A tryptophan on an exposed strand edge marked this site on a gammaproteobacterial Regulator of ribonuclease activity B domain-containing protein, with a helix on one side and an aromatic sheet face on the other. All structures and outcomes described here were computed, not measured.

Target sequence: MRKLLISLMAMLGFSGVQAAEFPPNVEMNAKTIQALIDAGSDPSKPHPLEHHFYCFSSDLLKKLMAKGESLGYRVANVGDNVHDGTHYWYGDLIKETVLDIKVINSENSLMLKLASEFDADYDGWGTPVVE

Starting minibinder, 63 residues: MTVLEIMKKYDADIIIEMILDGKKFVINIDKLLDRYEILEVEPDDDDDDNTLIIYVEVIPKKQ

Backbone model:
């Protein structure tokens, strides 16, 4: 489970040194875009692209959501849950985004950086099909 | 079976699809394994045996 690795990296000071240390998941982003196109999406149209986060601190998640709003994202789907005895908090940052691989990779890298800054986990992105 | 168990067993890229209010959503997911209940798993297409499509529904959040 990646929770322990993330916490250990933060405790050992493995926070990002440079923006280049948050490489986007290029292959997965391309596959997700293609899956949207196969499902009927027009990639030239803006999609309400949701970036999913979770965190093991309510205060840190709130700060992450507030930071996202300051960068122009809409906050949605904020809440908490318990799974296997572990309490976690979640929230989404949403922005209208075309399905262009360069745009998506840039957003992906920024979201990874934000998650690292608030000791949160970035858990991918999703969006409805827009024809 | 959970999304984590599928990821471990098949060493595959995961695309998640669900229907919400009559609309299809497509999601890539790396780590969040307990927000979804798996309904069906299938290969993406005949020539891509490294990608699985997982059909899910969102687990209702607790109050």
């Amino acid at each position: 489970m990646r929770k322990l690795l993330i916490s250990l990296m933060a405790m050992l000071g493995f926070s990002g040194v440079q923006a280049a240390e948050f490489p986007p998941n290029v292959e997965m982003n391309a596959k997700t875009i293609q899956a949207l196109i196969d499902a009927g999406s027009d990639p030239s149209k803006p999609h309400p692209l949701e970036h999913h986060f979770y965190c093991f601190s309510s205060d840190l998640l709130k700060k992450l959501m507030a930071k996202g709003e300051s960068l122009g994202y809409r906050v949605a789907n904020v809440g908490d849950n318990v799974h296997d005895g572990t309490h976690y908090w979640y929230g989404d940052l949403i922005k209208e985004t075309v399905l262009d691989i360069k745009v998506i990779n840039s957003e992906n890298s920024l979201m990874l950086k934000l998650a690292s800054e608030f000791d949160a986990d970035y858990d991918g992105w999703g969006t409805p099909v827009v024809e | 079976m959970t999304v984590l168990e599928i990821m471990k067993k098949y060493d595959a890229d995961i695309i998640i699809e669900m229907i919400l209010d009559g609309k299809k959503f497509v999601i890539n997911i790396d780590k969040l394994l307990d927000r979804y209940e798996i309904l069906e798993v299938e290969p993406d297409d005949d020539d891509d045996d490294n990608t699985l499509i997982i059909y899910v529904e969102v687990i209702p959040k607790k109050q």

The binder's K24, V26 and N28 paired backbone to backbone with the target's V129, T127 and that tryptophan, W125. Its first strand leaned on the target helix, and its second helix lay over the aromatic face. Each round modified the reference, meaning the best design so far.

Round 1 made P43A in the binder's third strand, where proline had no lasting target contact. The mutation left the predicted hold about as it was. The pose shifted, with the second helix gaining contacts while binder N28 lost its packing on target W125, changes that may have cancelled out. P43 was retained.

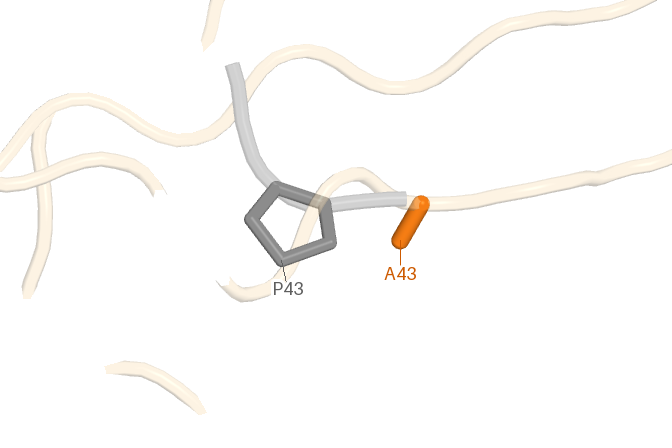
P43A, with the old binder laid onto the new pose and no target residue near enough to draw; close-ups show old side chains gray, new ones orange and target residues blue. Each close-up shows one of several predicted models, with close polar atoms joined by dashes; only those that persist from model to model count as bonds in the text.

Round 2 combined N28D and K61M. The loop residue N28 had rested against target M28, T32 and W125 and hydrogen-bonded to T32, while K61 touched target Y90. This binder was predicted to underperform the reference. It had no reliable pose, so a penalty for burying charge at position 28 was only a possibility.

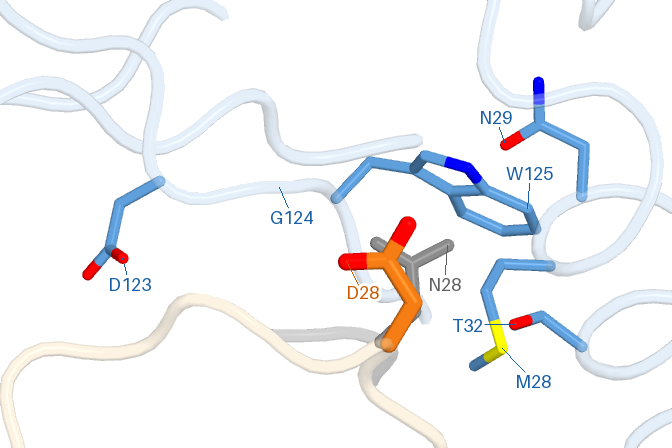
N28D beside target M28, T32 and W125.

Round 3 paired V26W, where valine lay against target L36, with R35E, where arginine grazed target H52, Y88, Y90 and D92. Compared with the reference, the variant lost predicted affinity. Its placement was uncertain, but tryptophan may have crowded the target helix, or glutamate may have repelled D92.

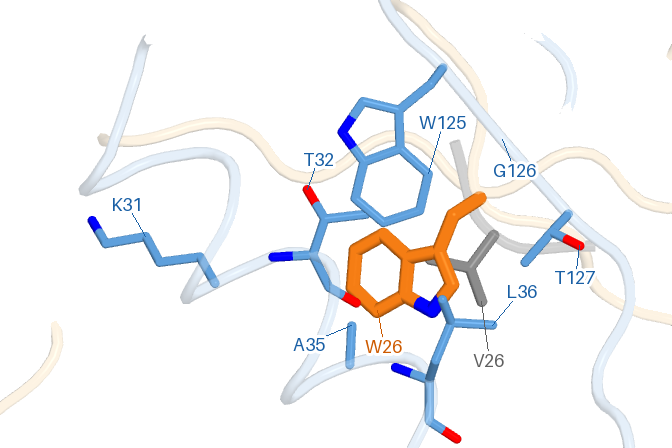
V26W laid onto the earlier pose, near target A35, L36 and T127.

Round 4 put F25I and V26K into the pairing strand, where F25 had covered target T127 and P128 and V26 met L36. The variant performed worse than the reference in the predictions. No dependable pose emerged, though losing the ring or placing lysine against a hydrophobic patch could each have been costly.

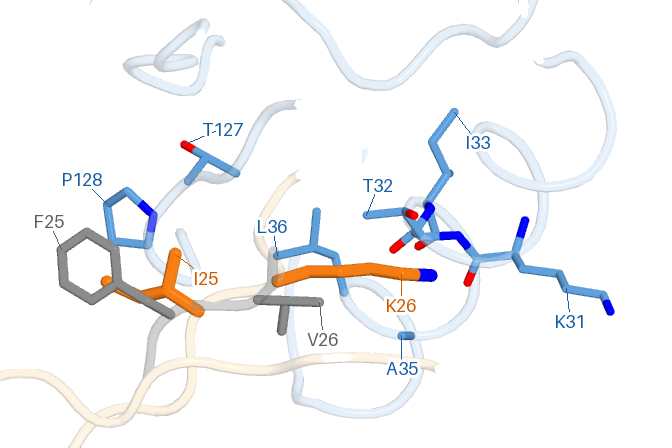
F25I and V26K laid onto the earlier pose, near target L36, T127 and P128.

Round 5 tried N28T alone, replacing the amide beside target T32 and W125. The prediction was that it weakened binding. The complex could not be placed with confidence, but a shorter, branched side chain plausibly failed to reproduce asparagine's hydrogen bonding. The starting design remained the reference.

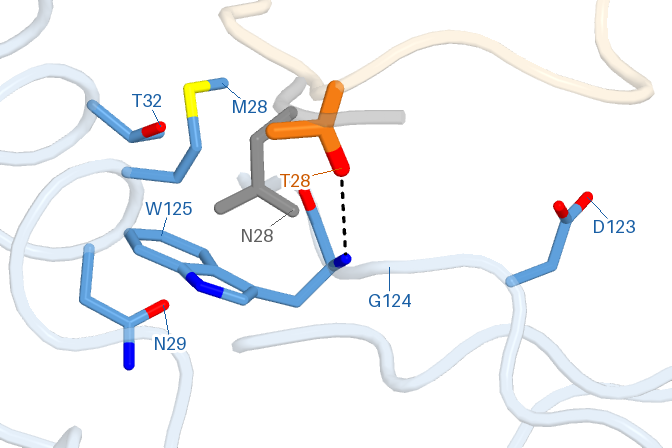
N28T among target M28, T32 and W125.

Round 6 made I29A and D30Q at the entrance to the second helix, where both old residues only brushed target D123. With these in place, the binder was predicted to outbind the reference by a wide margin, and it became the new reference. A29 nestled against target H52, D123 and G124, and Q30 formed a backbone hydrogen bond with D123. Binder V26, K31 and L32 gained packing on target A35, Y88 and H52 respectively, although N28 stopped packing on T32. Less bulk probably allowed closer seating, and removing an acid near D123 may have eased repulsion, but neither mutation was tested alone.

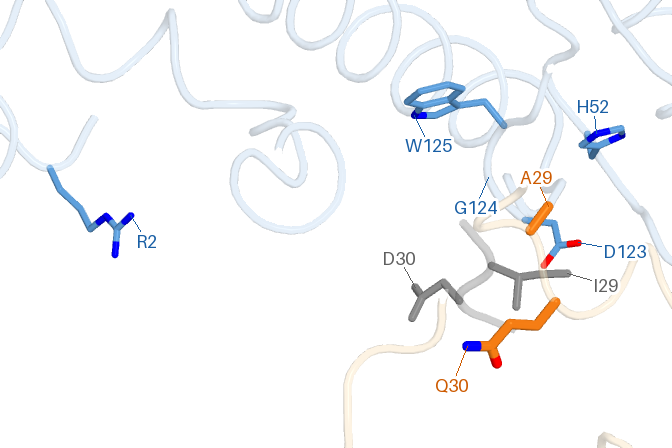
I29A and D30Q near target H52, D123 and G124.

Round 7 combined I14Y, where isoleucine skimmed target M28, with A29R, where alanine sat against H52, D123 and G124. The pair left the modelled hold far looser than the reference's. Y14 still hardly reached the target, while R29 hydrogen-bonded to H52 and formed a salt bridge with D123 but gave up G124. The new polar bonds apparently could not replace a close fit.

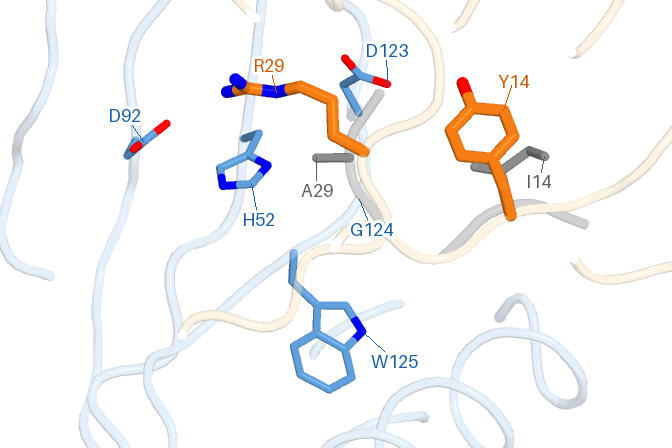
A29R and I14Y, with target H52, D92 and D123.

Round 8 made V26I and N28A. Valine had touched target A35 and L36, and asparagine had hydrogen-bonded to T32 and the W125 backbone. This binder was predicted to fall far short of the reference. I26 kept valine's contacts, whereas A28 preserved the backbone pairing but lost the side-chain bonds, and binder A29 came away from target H52 and G124. The missing amide was the likelier cause.

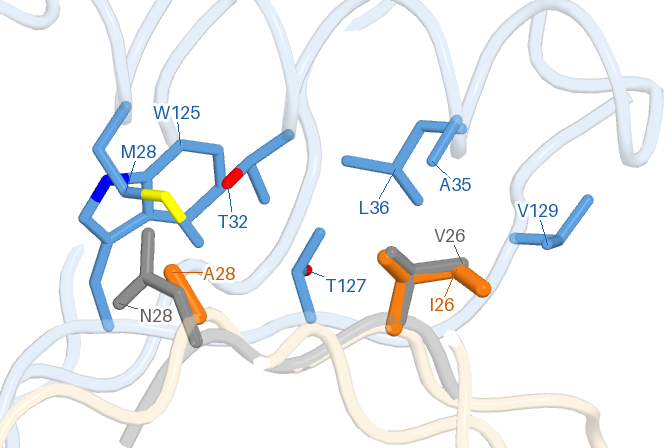
V26I and N28A facing target T32, A35, L36 and W125.

Round 9 tested A29F alone, at the alanine touching target H52, D123 and G124. Relative to the reference, computed affinity fell. The ring kept those partners and added W125, but binder L32 lost its contacts with H52 and D123, and binder D34 its backbone bond with target N81. The extra bulk seemingly displaced the second helix.

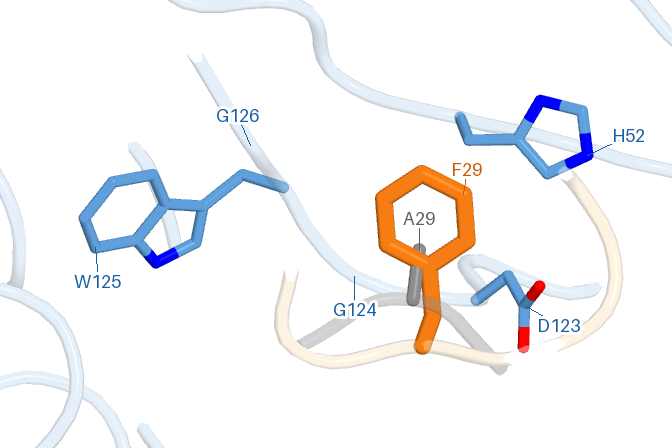
A29F against target H52, D123, G124 and W125.

Round 10 joined N28F and A29K, replacing the amide bonded to target T32 and W125 and the methyl beside G124. The variant fared far worse than the reference in the calculations. F28 lacked the side-chain hydrogen bonds, K29 traded G124 for a salt bridge with D123, and the second helix shed contacts. The loop probably had little room for large residues.

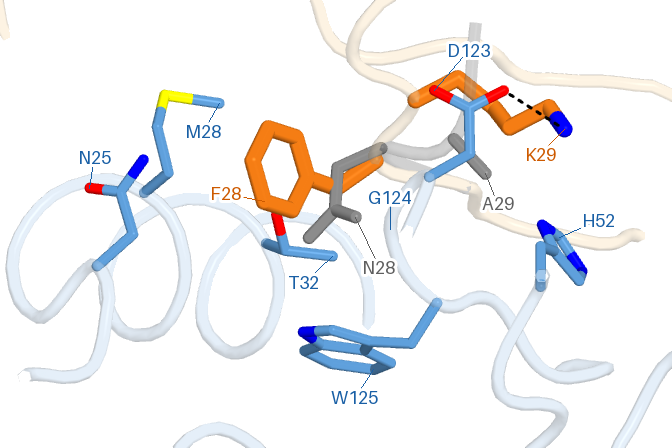
N28F and A29K with target M28, T32, H52 and D123.

Round 11 made K31R and D34E in the second helix. Binder K31 had lain on target Y54 and Y88 with a backbone bond to D123, and D34 had hydrogen-bonded to N81, H83 and Y88. Binding was predicted to stay about the same, so the reference stood. Both replacements kept their charge and contacts, apart from the hydrogen bond to H83, which likely explained the tie.

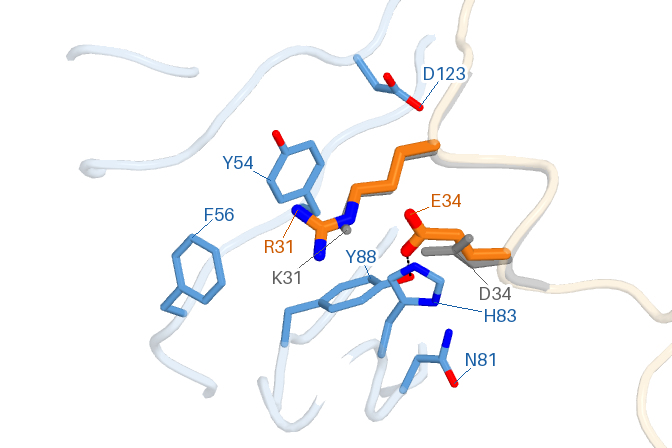
K31R and D34E near target Y54, N81, H83 and Y88.

Round 12 paired L4E, at a first-helix position without steady target contact, with D34E, again beside target N81, H83 and Y88. With both in place, the modelled binder appeared to outbind the reference, and both were carried forward. E34 behaved as in round 11, while E4 lay near the like-charged target D84. These contacts did not explain the gain.

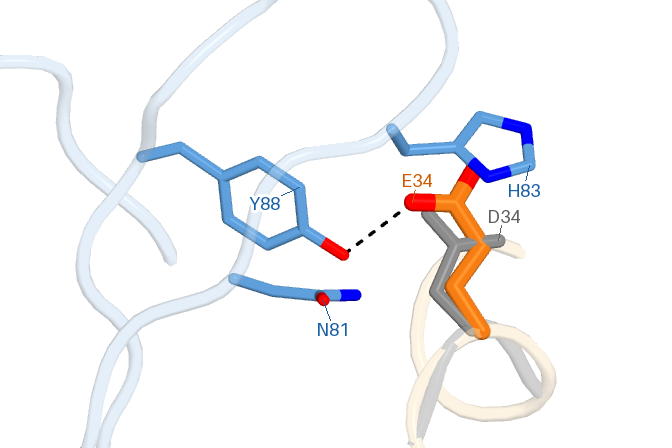
D34E beside target N81, H83 and Y88.

Round 13 introduced R35P, where arginine now rested on target Y90 and formed a salt bridge with D92. It left the predicted hold much looser than the reference's. Proline touched target N81 and Y90, but the salt bridge vanished, as did binder E34's backbone bond with N81. Lacking a backbone NH, proline may also have distorted the helix.

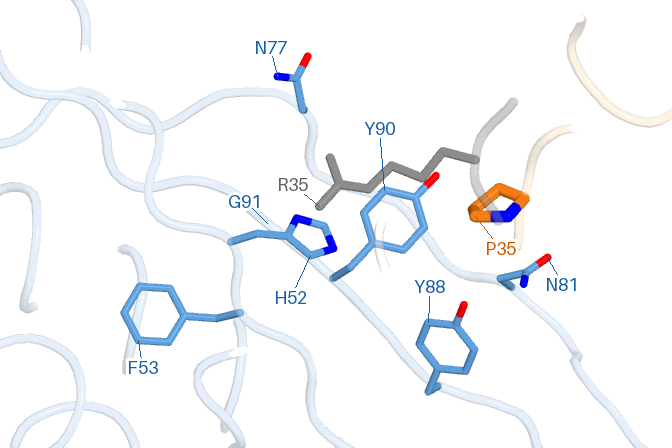
R35P near target N81, Y88 and Y90.

Round 14 combined L32H and D49L. L32 had pressed on target H52 and made a backbone bond with D123, while the loop residue D49 had no steady partner. This binder was expected to underperform the reference badly. H32 moved to target Y54 and Y88, L49 touched target E27, and binder A29 lost H52. A polar ring may have suited this hydrophobic seat poorly, though the mutations were not separated.

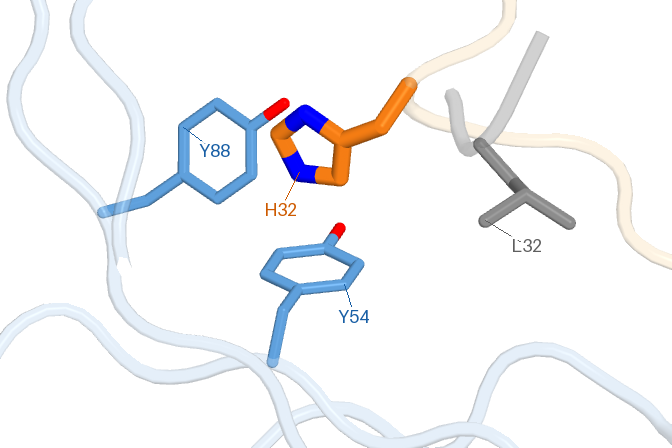
L32H with target Y54 and Y88, the old binder laid onto the new pose.

Round 15 made E4T, at the glutamate near target D84, and I15W, where isoleucine fitted against target M28, K31 and A35. Compared with the reference, the variant showed a large loss of predicted affinity. T4 had no steady contact. W15 exchanged A35 for packing and a hydrogen bond with T32, while binder D13 lost target M28 and binder T51 lost its bond to target K31. The indole may have been too large for this helix face.

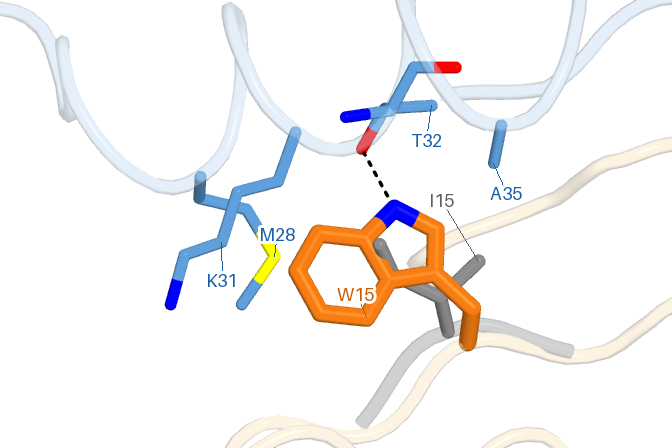
I15W against target M28, K31, T32 and A35.

Round 16 tried D45Y in the third strand, where aspartate made no lasting target contact. The variant was computed to perform better than the reference and replaced it. Tyrosine had no steady contact either, and binder T51 lost some packing on target K31, so the interface offered no explanation.

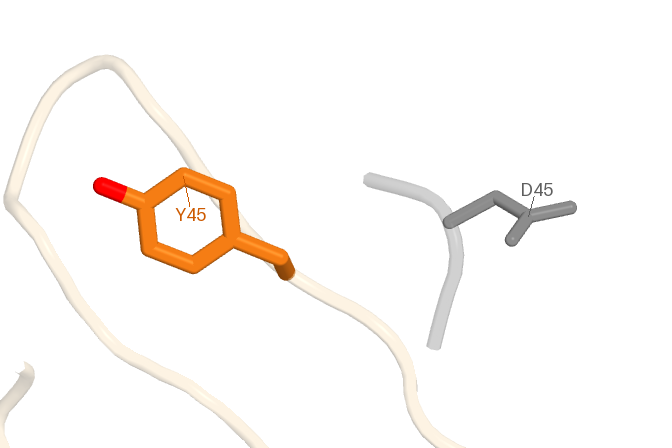
D45Y, with the old binder laid onto the new pose and no target residue near enough to draw.

The best design overall carried L4E, I29A, D30Q, D34E and D45Y. It ranked far above the start, with a confidently predicted interface in which E4 also hydrogen-bonded to target H83.

Final sequence: MTVEEIMKKYDADIIIEMILDGKKFVINAQKLLERYEILEVEPDYDDDDNTLIIYVEVIPKKQ

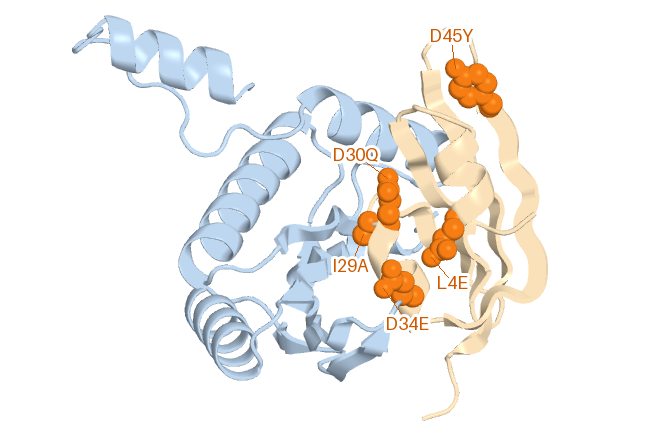
The whole final complex, target pale blue and binder pale orange, with side chains that differ from the start as orange spheres.

The predictions favored a binder strand paired along target W125 to V129, with F25 over P128 and compact hydrophobic residues at binder positions 15 and 26 against the target helix. They favored asparagine at 28 for its bonds to target T32 and W125, followed by a small alanine and a neutral glutamine beside target D123. On the aromatic face, the preferred binder had lysine or arginine at 31, leucine at 32, an acid at 34, and arginine at 35 reaching target D92. Binder E4 and Y45 accompanied gains for unclear reasons. The predictions argued against replacing N28, enlarging A29 even to gain a salt bridge, or putting proline at 35. On the weaker evidence of paired mutations, they also disfavored tryptophan at 15 or 26, lysine at 26 and histidine at 32.